# Designing a minibinder for ribonuclease P protein component 4

The target was ribonuclease P protein component 4 from Sulfolobaceae.

Target sequence: MTKRAILERSEELIDLAYQTALEGNLDLSRKYVKLALAYSSKARIKLPVSYKRRFCRVCLTPLVPGLTERRRIRSKILIRTCLVCGWIRRYDTRDAKKLKGIGGGRRGKDREERVHSRDERGDKQALKGSQSR

Starting binder sequence: MEELEKELDKLQLEIFKNMLKKLENYDKKSEEEKKKISNMVRKTIPLIRKRIYELISDKNRDEEIAKEIIEEREKIKKKLEKYQ

The two are predicted to dock like this:
Amino acid sequence: MTKRAILERSEELIDLAYQTALEGNLDLSRKYVKLALAYSSKARIKLPVSYKRRFCRVCLTPLVPGLTERRRIRSKILIRTCLVCGWIRRYDTRDAKKLKGIGGGRRGKDREERVHSRDERGDKQALKGSQSR
Amino acid sequence: MEELEKELDKLQLEIFKNMLKKLENYDKKSEEEKKKISNMVRKTIPLIRKRIYELISDKNRDEEIAKEIIEEREKIKKKLEKYQ
């Protein structure tokens, strides 16, 4: 596999881990994050910052606002706390680059629709398989 | 790399088994529970479809895991048809 293909797989595994965490299966979600990191490490590639910020760097749990993470804003600093292990990360809200990958939870509906539309022109096939009929 | 692919296949099987477990006694669940389960299935399947195709078409993967994944997918398809 090419490094580009391995990077894509790692990113897709993190997306799946986030969905798995939304469903409450935190053990499986951590296994997907761990596997994504193993792919990127073996290929000696770095995940984009937007993907690295989607999970706790200590316990590997995907950071889902209101479920596995708490978000607070104090003096223009975004404070993210992992509710599973207590890890805390701080971001300056005036720097948009530092906020990449953090907003997905609150805007998951919009983000998921965009990803869904781009990746899944055949999503109506999956929906037909799962909903229609 | 083969070791990572085997782990990926095991995790994909675990996702299907989790979906089947949530679909157990679906018709007896509250409407709120039914809505959550339907939403979960609808959002999860697109995320795994590409990897399932890769697994089914790759002769170098673990044949036993691939067979199980095919079987679990068919069980989910039948349950979804039953509840439509």
């Amino acid at each position: 596999m090419t490094k580009r293909a391995i990077l894509e797989r790692s990113e897709e595994l993190i997306d799946l881990a986030y969905q798995t965490a939304l469903e409450g299966n935190l053990d499986l979600s951590r296994k997907y994050v761990k596997l994504a990191l193993a792919y990127s490490s073996k290929a000696r590639i770095k995940l984009p910052v937007s993907y690295k910020r989607r999970f706790c760097r200590v316990c590997l749990t995907p950071l889902v606002p209101g479920l596995t993470e708490r978000r607070r804003i104090r003096s223009k600093i975004l404070i993210r706390t992992c509710l599973v292990c207590g890890w805390i990360r701080r971001y300056d809200t005036r720097d948009a680059k530092k906020l990449k990958g953090i907003g997905g939870g609150r805007r998951g509906k919009d983000r998921e629709e965009r990803v869904h539309s781009r990746d899944e022109r055949g999503d109506k096939q999956a929906l037909k398989g799962s909903q229609s009929r | 790399m083969e070791e990572l692919e085997k782990e990926l296949d095991k995790l994909q099987l675990e996702i299907f088994k989790n979906m089947l477990k949530k679909l157990e006694n679906y018709d007896k669940k509250s409407e709120e529970e039914k809505k959550k389960i339907s939403n979960m299935v609808r959002k999860t399947i697109p995320l795994i479809r590409k990897r399932i195709y890769e697994l089914i078409s790759d002769k170098n993967r673990d044949e036993e895991i691939a067979k199980e994944i095919i079987e679990e997918r068919e069980k989910i398809k039948k349950k979804l048809e039953k509840y439509q």

All structures and effects on binding described here were computed, and none has been tested by experiment.

Design 1. Swapping E to F at position 7, N to K at 18 and R to Q at 49 was predicted to be very detrimental relative to the template, the best design so far. On the binder's first helix, position 7 moved from the target's L35 to A38, while K18 paired with the target's D27 and leaned on K31. Position 49 had no lasting contact either way. The binder docked differently, so the new salt bridge belonged to a different interface.

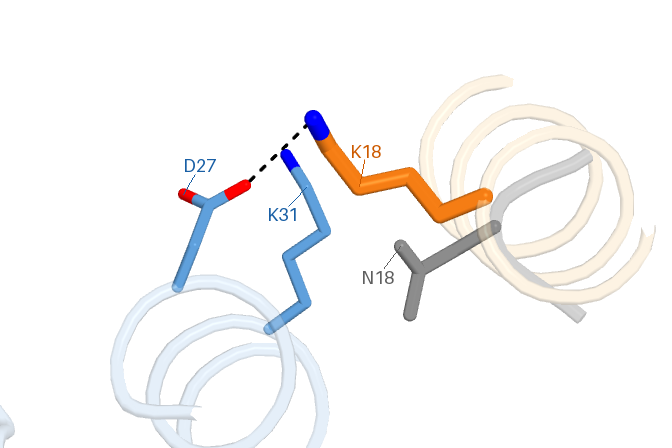
N to K at binder position 18 near the target's D27 and K31, with the old binder overlaid on the new pose (old side chain gray, new orange, target residues blue). In every panel, a dashed line is a polar contact in that particular model; the text follows the consensus of the predictions, so the two can differ.

Design 2. Carrying E to D at position 5, I to S at 15 and T to S at 44, the modeled complex appeared more stable and became the template. D5 kept the salt bridge to the target's R9 and added hydrogen bonds with its Y39. Position 15 traded hydrophobic contact with the target's L16, L28 and Y32 for a hydrogen bond to Y32, while position 44 lost its bond to the target's E23. The new bonds to tyrosines may have helped, though this design alone could not apportion credit.

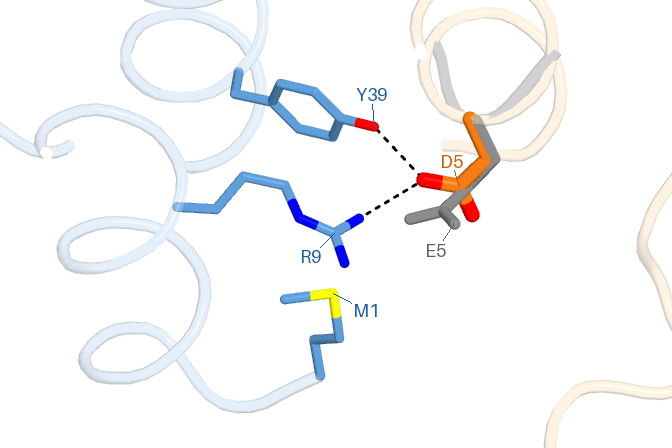
E to D at binder position 5, with the target's M1, R9 and Y39.

Design 3. Introduced together, L to F at position 4, E to Y at 14 and E to V at 54 were a large predicted setback. Both aromatic residues kept their predecessors' target partners: L35, A38, Y39 and K42 for position 4, and L28 for position 14. V54, on the second helix, gave up the salt bridge to the target's R9, and the binder's L8 also lost touch with R9. Those losses may have outweighed a few contacts gained elsewhere.

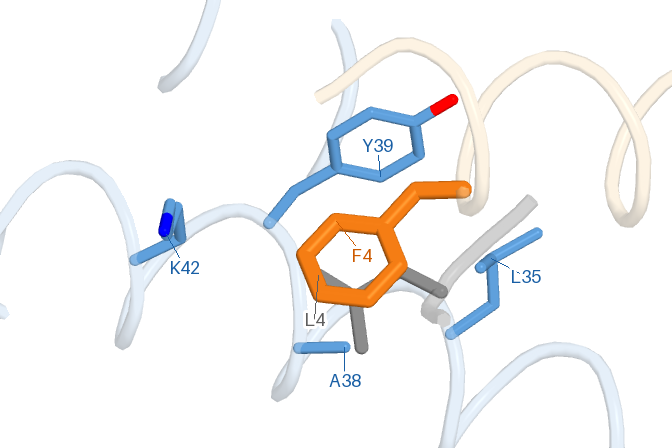
L to F at binder position 4, with the target's L35, A38, Y39 and K42.

Design 4. Swapping K to E at position 43 was likely detrimental to binding. Neither side chain made lasting contact with the target from this second-helix site, yet the pose shifted. The direct contacts did not explain the result.

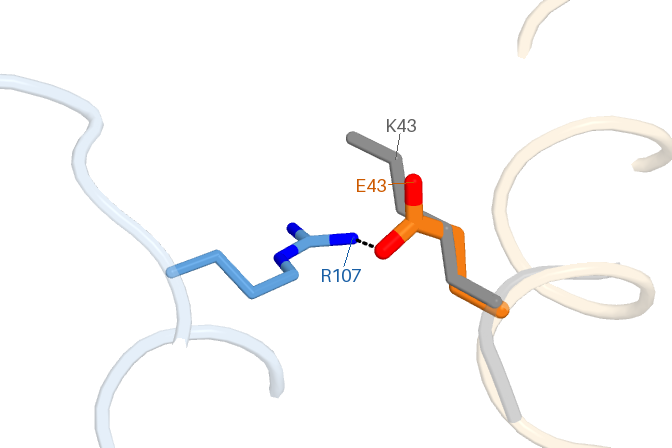
K to E at binder position 43 and the target's R107, with the old binder overlaid on the new pose.

Design 5. With S to I at position 15, the modeled complex appeared much less stable. Isoleucine rested against the target's L28 and Y32 but could not make serine's hydrogen bond to Y32, and the pose shifted. Because this reversed just one swap from design 2, it suggested that a small hydroxyl group suited the site better than hydrophobic bulk.

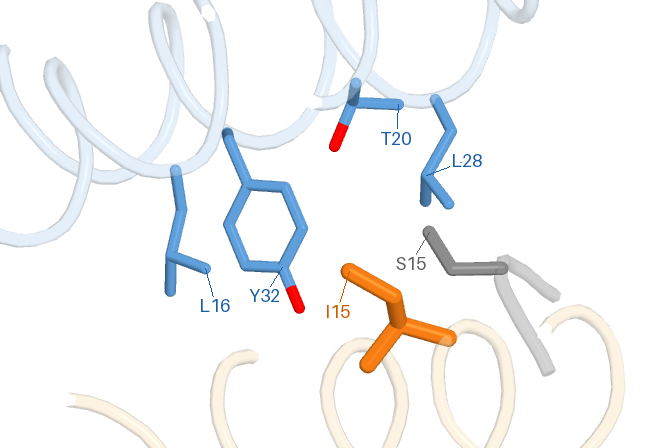
S to I at binder position 15, with the target's L16, T20, L28 and Y32.

Design 6. Together, E to D at position 7, R to A at 51 and E to R at 54 were a predicted setback. The shorter D7 only grazed the target's L35. A51 removed a positive charge near the target's R9 but also the salt bridge to its E12, and R54 replaced attraction to R9 with a like charge. Losing both salt bridges was a plausible cost.

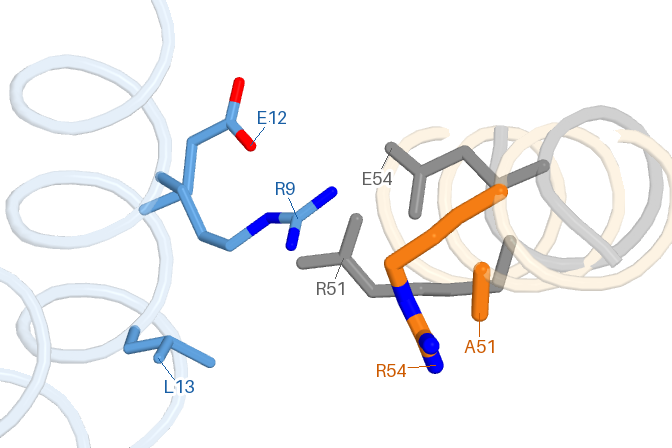
E to R at binder position 54 and R to A at 51, with the target's R9, E12 and L13.

Design 7. Swapping L to A at position 4, L to F at 11 and R to I at 51 was predicted to be very detrimental. No reliable pose emerged, so the new contacts could not be read. In the template, the two leucines covered a target patch from L28 to K42, and R51 paired with the target's E12. Disturbing all three anchors may have been too much.

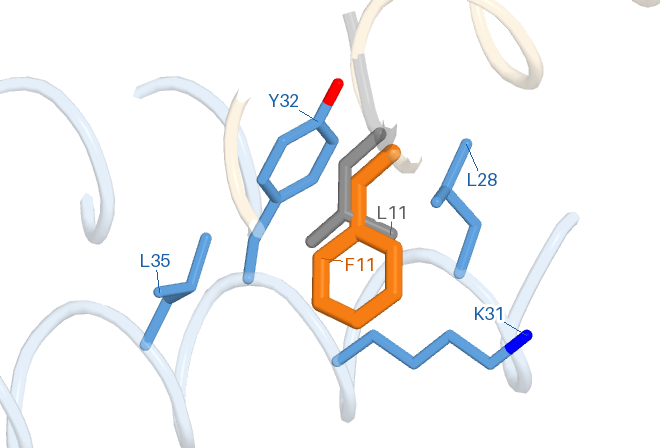
L to F at binder position 11, with the target's L28, K31, Y32 and L35.

Design 8. Carrying L to V at position 11, E to F at 14 and N to R at 18, the modeled complex appeared far less stable. V11 touched the target's Y32 and L35, but lost leucine's contacts with L28 and K31 and the backbone hydrogen bond with Y32. F14 stayed on the target's L28, and R18 gained a salt bridge to its E23. That peripheral gain apparently did not make up for poorer central packing.

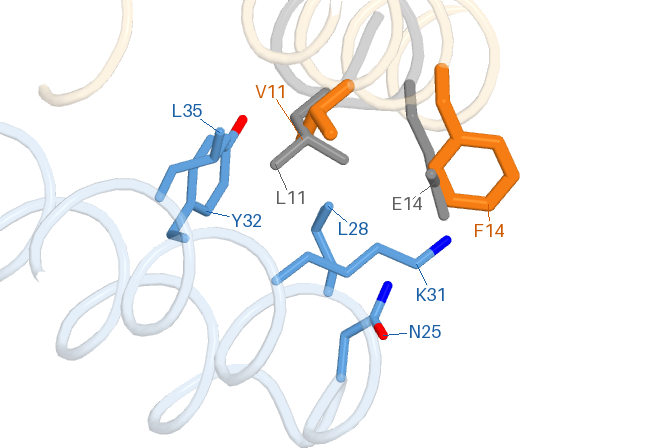
L to V at binder position 11 and E to F at 14, with the target's N25, L28, K31, Y32 and L35.

Design 9. The combination of L to M at position 11, N to I at 18 and K to S at 43 was a large predicted setback. M11 lay against the target's K31, Y32 and L35 without the backbone hydrogen bond, and both it and the binder's E14 lost the target's L28. I18 and S43 only skimmed the target. Hydrophobicity alone seemed insufficient at position 11, although the other swaps could have contributed.

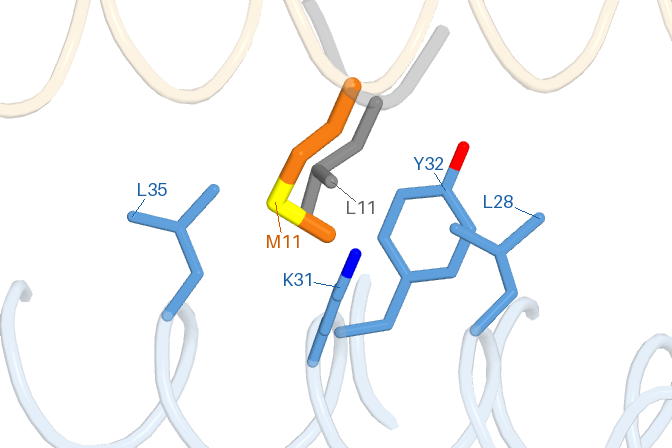
L to M at binder position 11, with the target's L28, K31, Y32 and L35.

Design 10. Swapping M to E at position 1 was likely very detrimental to binding. At the binder's N-terminus, methionine had lain against the target's Y39 and K42. Glutamate kept only the K42 contact and formed no salt bridge with it. A nonpolar cover for the tyrosine ring seemed more useful than a negative charge near the lysine.

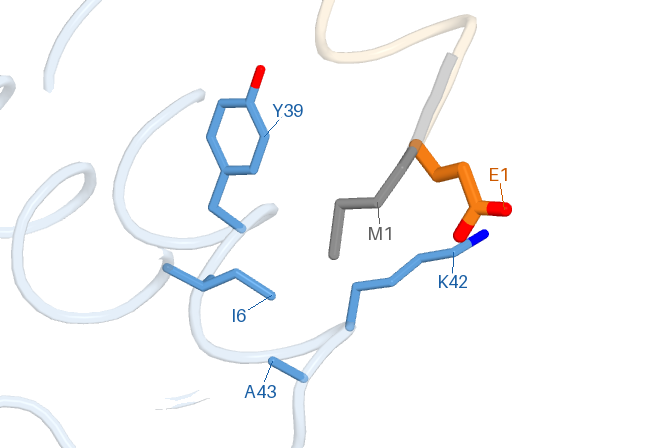
M to E at binder position 1, with the target's I6, Y39, K42 and A43.

Design 11. With L to I at position 8, the modeled complex appeared much less stable. Isoleucine kept the target's R9 and L35 and added L13 and Y39. However, the binder's Q12 lost its hydrogen bond to the target's Y32, and its L4 left K42. Branching closer to the backbone may have unsettled these neighbors, despite other contacts gained.

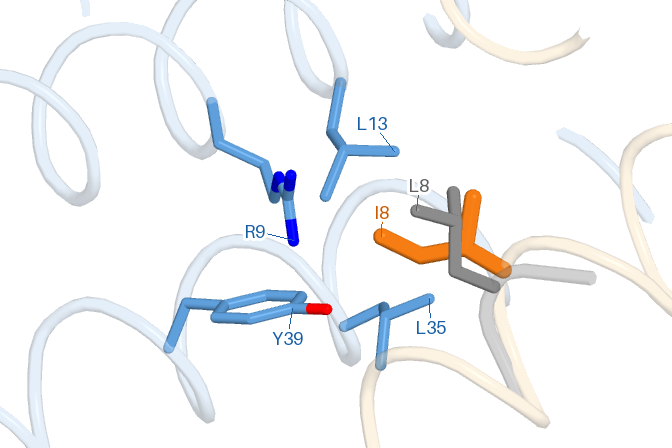
L to I at binder position 8, with the target's R9, L13, L35 and Y39.

Design 12. Swapping I to M at position 48 was a predicted improvement, and this design became the template. I48 had touched the target's L16 in the starting design, but by now neither residue made lasting contact from this second-helix site. The contacts offered no explanation; an effect on the binder's own packing was possible.

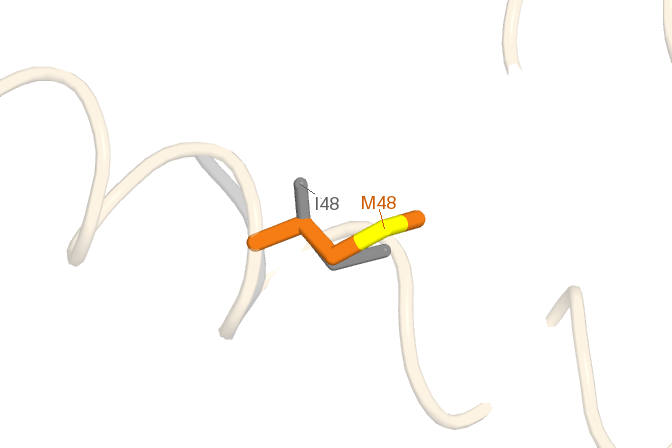
I to M at binder position 48, with the old binder overlaid on the new pose and no target residue near enough to draw.

Design 13. Swapping E to D at position 54 was likely detrimental to binding. Aspartate still paired with the target's R9, but the binder's R51 lost its salt bridge to the target's E12. Glutamate's extra reach may have allowed both pairs to form at once.

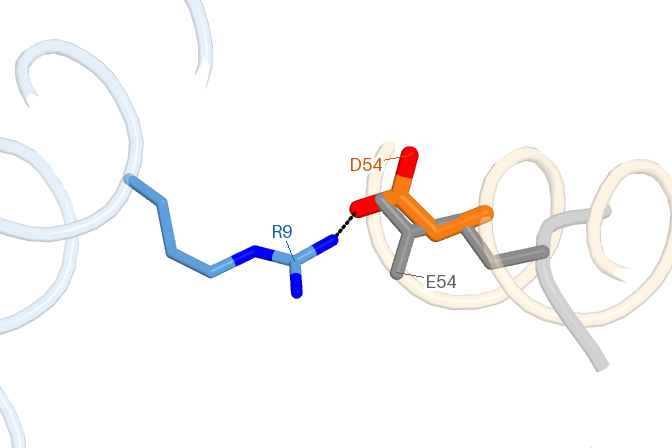
E to D at binder position 54, with the target's R9.

Design 14. Carrying L to K at position 11, the modeled complex appeared far less stable. The binder docked differently, and lysine kept only the target's Y32, losing L28, K31 and the backbone hydrogen bond. A positive charge probably suited this largely hydrophobic site beside K31 poorly.

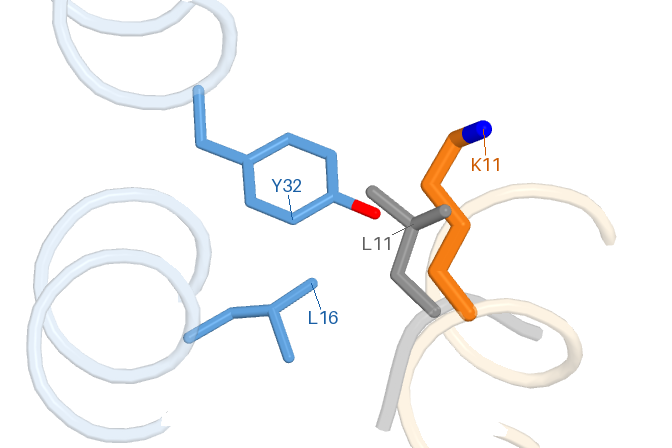
L to K at binder position 11 and the target's L16 and Y32, with the old binder overlaid on the new pose.

Design 15. Swapping D to S at position 5 was a large predicted setback. Serine lost the salt bridge to the target's R9 and the hydrogen bonds with Y39, which it now only brushed. The binder's L4 also lost its bond with Y39, and its R51 separated from the target's E12. The carboxylate seemed to organize a network that new contacts elsewhere could not replace.

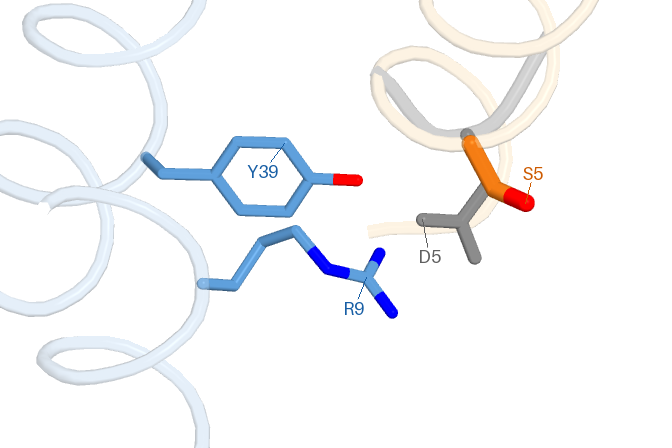
D to S at binder position 5, with the target's R9 and Y39.

Design 16. Swapping Q to W at position 12 was predicted to be very detrimental. Tryptophan settled against the target's L16, giving up glutamine's hydrogen bond to Y32. The pose shifted, and the binder's R51 lost its salt bridge to the target's E12. The large ring probably fitted poorly where a slimmer polar group had served.

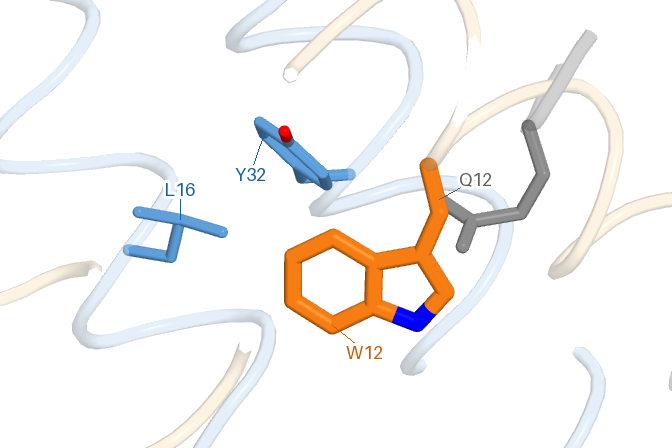
Q to W at binder position 12, with the target's L16 and Y32.

Design 12 was the best overall, with a confidently modeled interface and predicted binding far better than the start. It carried E to D at position 5, I to S at 15, T to S at 44 and I to M at 48.

Final binder sequence: MEELDKELDKLQLESFKNMLKKLENYDKKSEEEKKKISNMVRKSIPLMRKRIYELISDKNRDEEIAKEIIEEREKIKKKLEKYQ

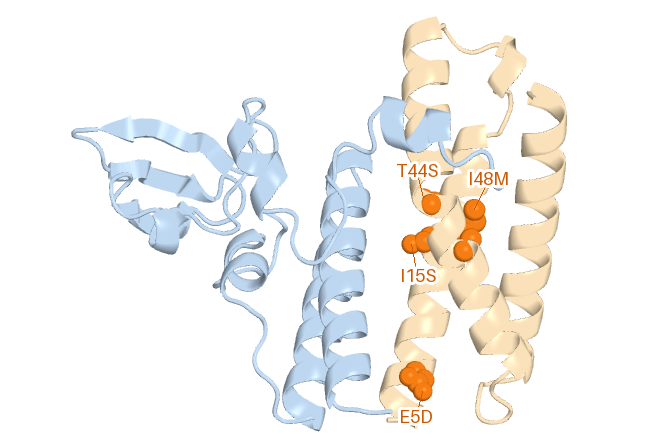
The whole final complex, with the target pale blue, the binder pale orange and the side chains changed from the start as orange spheres.

The predictions favored a binder whose M1, L4, L8 and L11 laid nonpolar side chains along the target's L28, Y32, L35 and Y39, with leucine's shape preferred at 8 and apparently at 11. They also favored hydrogen bonds to the target's Y32 from the binder's Q12 and S15, and acids facing the target's R9: a short D5 that also reached Y39, and a longer E54. On the second helix, the best model paired K50 and R51 with the target's E12, and methionine was preferred at 48 for unclear reasons. The swaps to avoid, by these predictions, were glutamate at 1 or 43, lysine at 11, hydrophobic bulk at 12 or 15, and those that added contacts at the expense of existing hydrogen bonds and salt bridges around the target's R9, E12 and Y32.